The target, a DUF1311 domain-containing protein from Thiothrix: MKKYFLLATSIFAFSGYAIAGTGLPCGEMAKSDSFQTDGEFSQCLTQTDQELNGSFQALKKKMKDRNVEADLKNMQLGWIKMRDAQCTVEAMTANLANGMENRAKTCKIRMTSERTAELDAIADM

The starting design, a 66-residue minibinder: NEELADLKAELREAEQADRVLKARRREAFLNGGDPNNPEDLALEIRILKLKYRIRETEERLREAQQ

Structure prediction before any mutation:
């Protein structure tokens, strides 16, 4: 049974919330600096961006009759620009080239996860 | 130094391309587009590597003056 379901087990393990490595959510992995592989970075970059986009679209839908469409757009565009700039600054604190890349990616995952929580909180007001 | 000047010129070109690309991607992201594009990240990483090489080259030049 275990031999014949190894492929299915592998697919099942990756088809979950894509919490590879330590089993932590992506935001927690970034805060604890727990990333080990490029695959983990790539999964979490994709997942946290998708989660952010989902929370932003839900907030837009909730607010559609409140005359704030431009404010929501400006709010999120400004935040994305700030995140990218801050993550460049954080990357440049590293002394080694691969440390720079890892800090940039870790910063993006962390900040994006935190922003998702902020947008969800606004939506719950 | 010619090597340093070339690296700085390459960085300026990459940064200009990055600004244009990111402006497009931010608009797409707001409208539900795919925010994770491997080519965008590759350009960011290239920019970080250029900044690293510039820093390393500047350090070598300062050490050579001693």

The site was mostly helical. The binder's first helix and the following loop met a patch around target Phe56, Leu77 and Ile80. Its second helix lay along target Thr88 to Met100, flanked by the charged Asp84, Glu101 and Lys108. All structures and binding outcomes here were predicted by computation, not measured. Each mutant was compared with the parent sequence, meaning the best design up to that point.

The first mutant changed Glu44 to Arg in the second helix, where the glutamate formed a salt bridge with target Lys108 but also sat near Asp84. It scored below the parent sequence and could not be placed reliably on the target. Repulsion between arginine and Lys108 was a plausible cause.

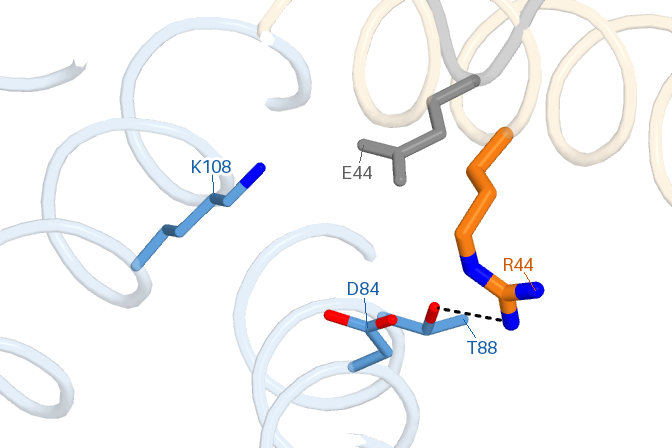
Glu44 to Arg, with the old side chain gray, the new one orange, and target Asp84, Thr88 and Lys108 blue. In every panel, a dashed line is a polar contact in that particular model; the text follows the consensus of the predictions, so the two can differ.

Phe29 to Asn replaced a first-helix ring that rested against target Leu52, Asn53 and Ile80. The mutant scored level with the parent sequence. Asparagine only grazed target Gln57 and Ile80, so the ring's packing seemed dispensable.

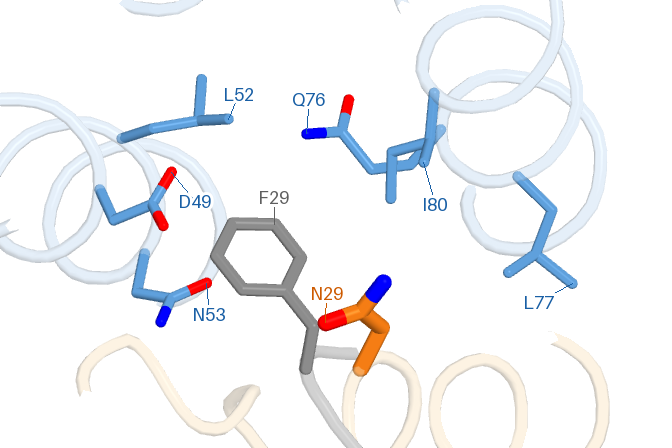
Phe29 to Asn, near target Leu52, Asn53 and Ile80.

Phe29 to Glu was paired with Leu30 to Lys. This neighboring leucine nestled against target Phe56, Lys73 and Leu77, while its backbone hydrogen-bonded to Gln57 and Lys60. The pair scored below the parent sequence, with no dependable binding arrangement. Charges probably suited this partly hydrophobic patch poorly, though neither edit could be blamed individually.

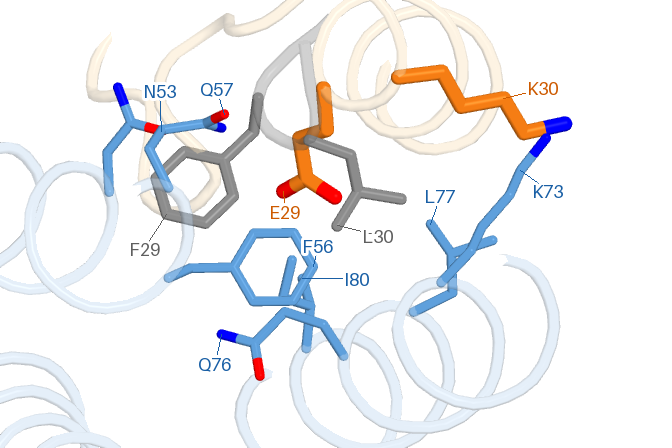
Phe29 to Glu and Leu30 to Lys, overlaid on the parent's pose near target Phe56, Leu77 and Ile80.

In the second helix, Arg55 to Lys altered a side chain that hydrogen-bonded to the backbone of target Ala94. The score was essentially unchanged. Lysine found no lasting partner, while binder Leu48 gained contact with target Met100. The hydrogen bond appeared expendable, at least with the positive charge retained.

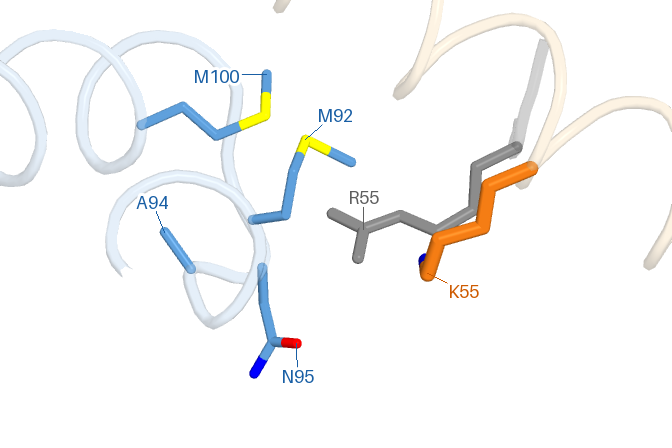
Arg55 to Lys, beside target Met92, Ala94 and Asn95.

Another mutant combined Leu30 to Phe, at the target's Phe56 patch, with Leu48 to Ser, where the second helix touched target Thr88 and Ala91. It scored below the parent sequence, and its placement was uncertain. Either crowding by the ring or lost hydrophobic packing at position 48 could have been responsible.

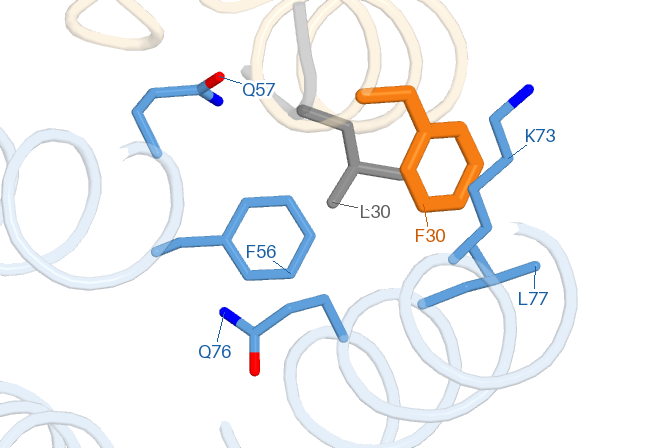
Leu30 to Phe, among target Phe56, Lys73 and Leu77.

Glu44 to Met removed the binder's charge near target Asp84 and Lys108. This mutant and the parent sequence scored about alike. Methionine lay against target Cys87, perhaps offsetting the lost salt bridge. Arginine's earlier penalty therefore seemed to involve more than the loss of that bridge.

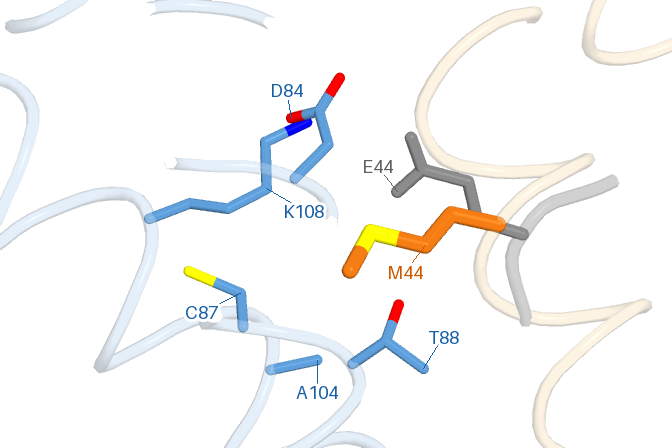
Glu44 to Met, with target Asp84, Cys87 and Lys108.

Leu41 to Trp and Tyr52 to Phe came together in the second helix. The leucine had touched target Leu45, and the tyrosine target Leu96, Ala97 and Met100. The mutant scored above the parent sequence, and both edits were carried forward. Each residue kept its partners, with Trp41 adding target Lys108 and Phe52 adding target Asn95. A broad indole can cover a lysine's hydrocarbon stem, and a ring without a hydroxyl may suit nonpolar neighbors, but the two contributions were not separated.

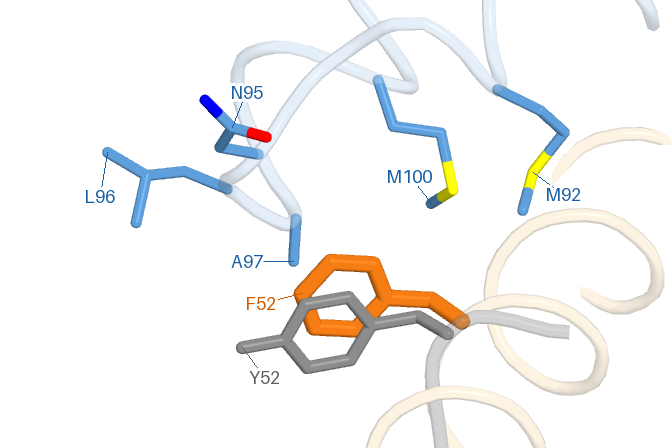
Tyr52 to Phe, beside target Asn95, Leu96, Ala97 and Met100.

Leu30 to Ser and Leu48 to Arg replaced the leucines facing target Phe56, Lys73 and Leu77 on one side and Thr88, Ala91 and now Met100 on the other. This combination scored far below the parent sequence, and no convincing complex emerged. It probably disrupted hydrophobic packing on both helices at once.

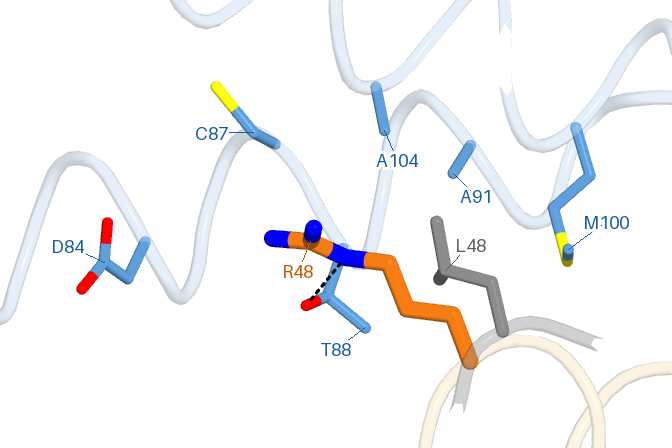
Leu48 to Arg, among target Thr88, Ala91 and Met100.

Lys49 to Arg changed the second-helix partner in a salt bridge with target Glu101. The mutant scored on a par with the parent sequence. Arginine kept the bridge, suggesting that either positive side chain could serve.

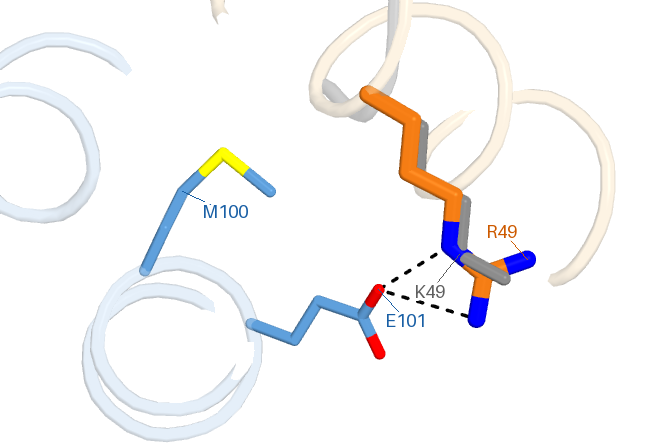
Lys49 to Arg, next to target Met100 and Glu101.

Lys51 to Glu reversed the charge of a second-helix residue lying against target Thr88 and Met92. The score fell far below that of the parent sequence, and the binder's position became uncertain. Glutamate offers less hydrocarbon for packing, but these uncharged contacts did not explain so large a drop.

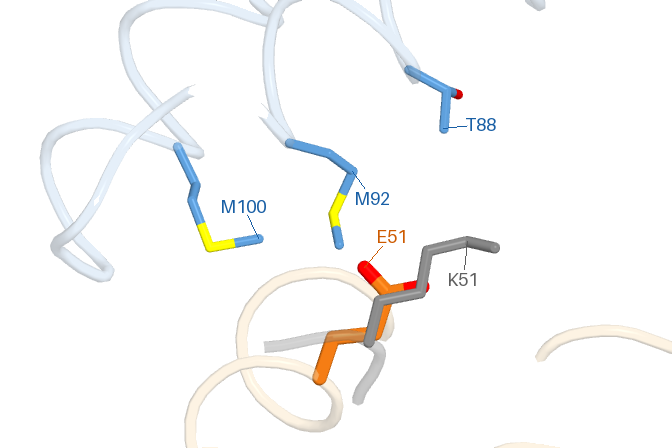
Lys51 to Glu, with target Thr88, Met92 and Met100.

Back in the first helix, Lys22 to Phe replaced a residue that touched target Asp84 and approached the similarly charged Lys108. This mutant scored below the parent sequence. The ring settled against target Ile80 and Lys81 instead, and binder Arg26 lost contact with Lys81. The new packing apparently did not repay the loss of a positive side chain beside Asp84.

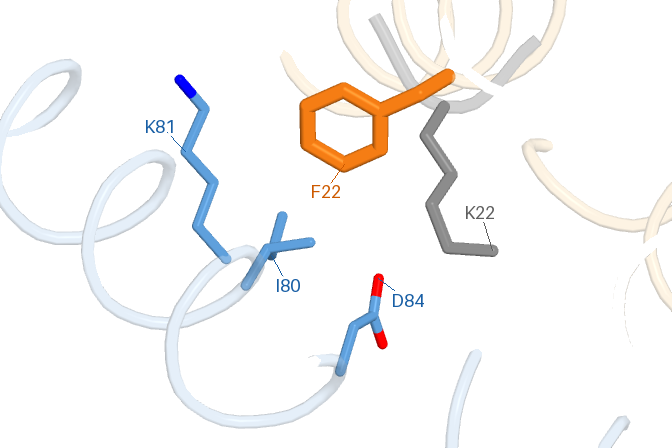
Lys22 to Phe, near target Ile80, Lys81 and Asp84.

Leu30 to Phe was then tried alone, at the contact with target Phe56, Lys73 and Leu77. It scored level with the parent sequence. Phenylalanine preserved the backbone hydrogen bonds and met target Phe56, Lys60, Glu69 and Lys73. A larger hydrophobe evidently fitted, which pointed to Leu48 to Ser as the earlier liability, although the parent had since changed.

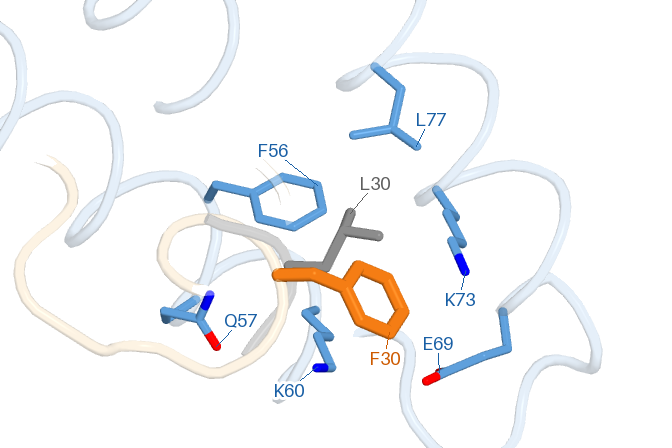
Leu30 to Phe, with target Phe56, Lys60, Glu69 and Lys73.

Leu30 to Pro, at the same patch, accompanied Asn36 to Ser in the loop, where asparagine hydrogen-bonded to target Asp49. Together they scored below the parent sequence. Proline only brushed target Gln57 and Leu77, serine held no steady contact, and binder Lys22 and Arg26 lost packing too. Proline may have distorted the first helix, though its effect was not isolated.

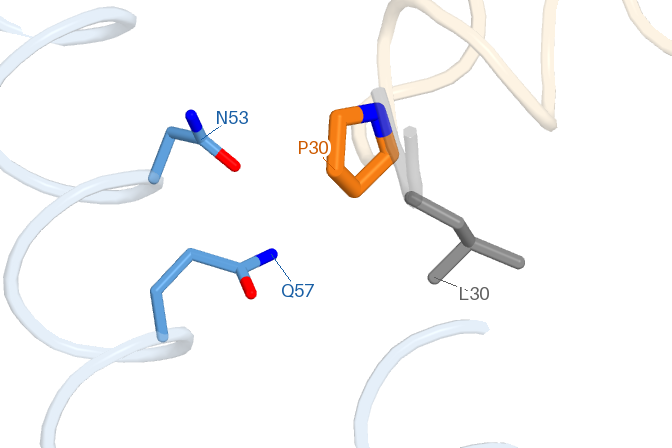
Leu30 to Pro near target Asn53 and Gln57, with the old binder overlaid on the new pose.

Leu30 to Gln put a polar side chain of similar size where leucine met target Phe56, Lys73 and Leu77. The mutant scored below the parent sequence. Glutamine made only glancing contact with target Lys73, and the backbone hydrogen bonds disappeared. Hydrophobic bulk here probably helped seat the backbone.

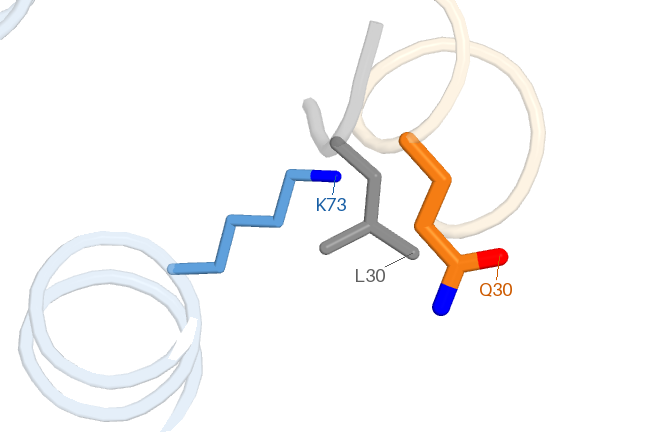
Leu30 to Gln near target Lys73, with the old binder overlaid on the new pose.

Phe29 to Leu and Asn36 to Gln altered the ring against target Leu52, Asn53 and Ile80 and the loop's hydrogen bond to target Asp49. The score hardly moved. Leucine retained contact with target Asn53 and a backbone hydrogen bond to Gln57, while glutamine skimmed target Asp49 and Lys108. Position 29 again seemed tolerant of a smaller neutral residue.

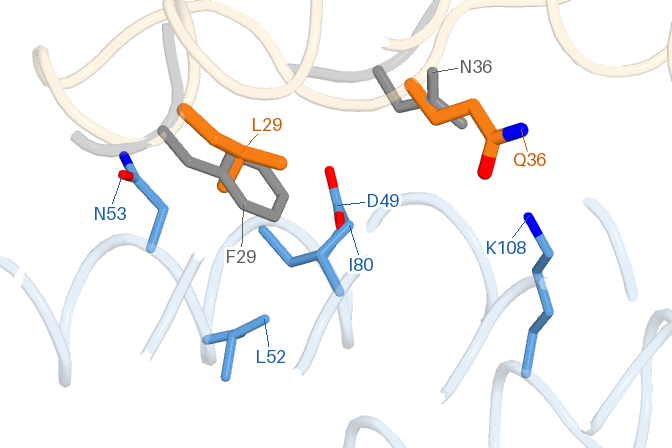
Phe29 to Leu and Asn36 to Gln, with target Asp49, Asn53, Ile80 and Lys108.

Arg26 to Asp reversed a first-helix charge that lay across target Leu77, Ile80 and Lys81. Scoring above the parent sequence, this mutant took its place. Aspartate touched only target Leu77, but binder Arg25 gained a salt bridge with target Asp84, despite also nearing Lys108. That bridge, or the removal of a positive charge beside target Lys81, may have supplied the benefit.

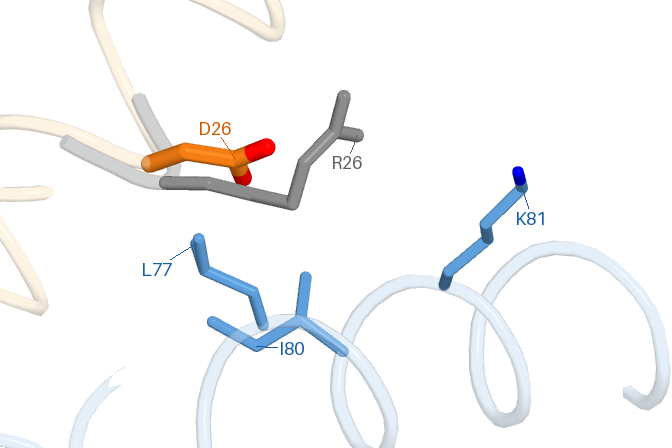
Arg26 to Asp, beside target Leu77, Ile80 and Lys81.

Lys49 to Glu reversed another charge, on a residue that in this parent leaned against target Met100. The mutant scored about the same. Glutamate kept that contact, so the charge at position 49 seemed to matter little.

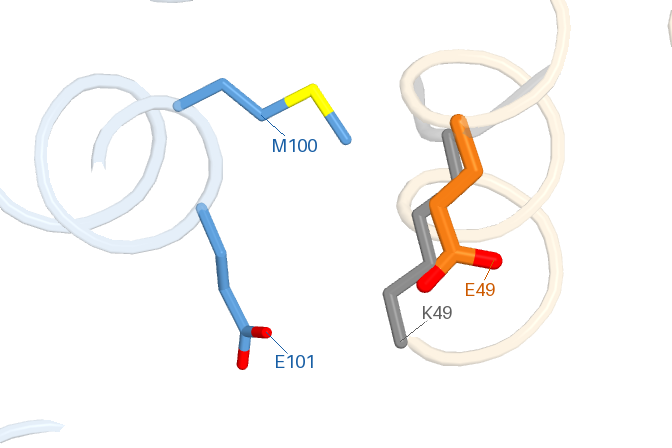
Lys49 to Glu, near target Met100 and Glu101.

Ile45 to Ser shortened a second-helix side chain that pressed against target Glu101. It scored above the parent sequence and was carried forward. Serine hydrogen-bonded to Glu101, and binder Leu30 gained contact with target Gln76. A hydroxyl probably suited the carboxylate better than a hydrocarbon had.

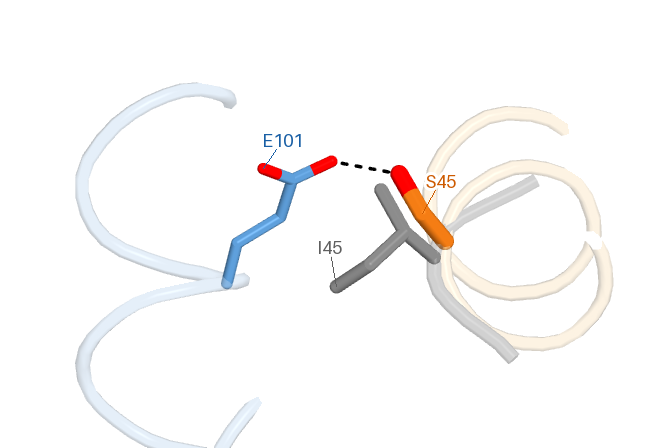
Ile45 to Ser, beside target Glu101.

Arg55 to Glu replaced a side chain that now hydrogen-bonded to the backbone of target Met92 and Ala94. This mutant scored below the parent sequence. Glutamate scarcely reached Met92, and binder Leu48 and Lys51 lost contact with target Met100 and Thr88, respectively. Since lysine had been tolerated without a hydrogen bond, a negative charge facing backbone carbonyls was the likelier problem.

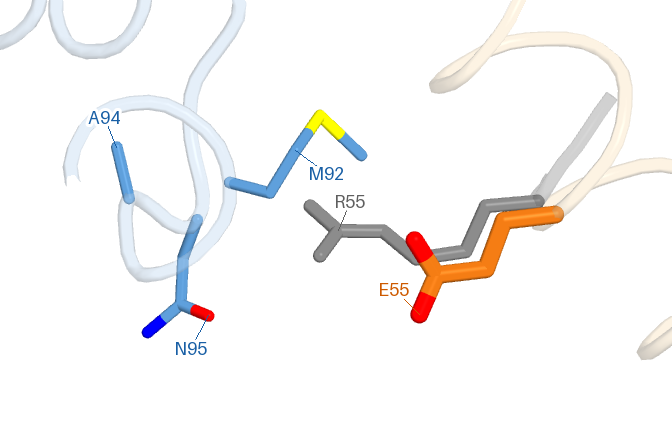
Arg55 to Glu, with target Met92, Ala94 and Asn95.

The best design carried Arg26 to Asp, Leu41 to Trp, Ile45 to Ser and Tyr52 to Phe. It scored far above the starting design, and its interface was predicted with confidence.

Its sequence: NEELADLKAELREAEQADRVLKARRDEAFLNGGDPNNPEDWALESRILKLKFRIRETEERLREAQQ

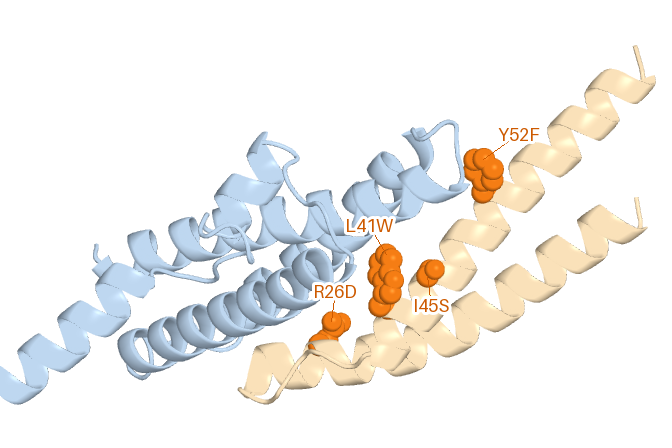
The final complex, with the target pale blue, the binder pale orange, and side chains that differ from the start as orange spheres.

Overall, the predictions favored a hydrophobic anchor on each binder helix: leucine or phenylalanine at position 30 against the target's Phe56 patch, and probably leucine at 48 against target Thr88, Ala91 and Met100. As a pair, they also favored binder Trp41, which ended up against target Glu101, Ala104 and Lys105, and binder Phe52, against the target's Asn95 to Ala97 loop and Met100.

Around that packing, they preferred binder Ser45 as a hydrogen-bond donor to target Glu101, aspartate at 26 with binder Lys22 and Arg25 beside target Asp84, lysine at 51, and a positive residue at 55. Binder positions 29 and 49 were more forgiving. The predictions argued against polar residues or proline at 30, serine or arginine at 48 (seen only in paired edits), phenylalanine at 22, arginine at 44, and glutamate at 55 or, especially, 51.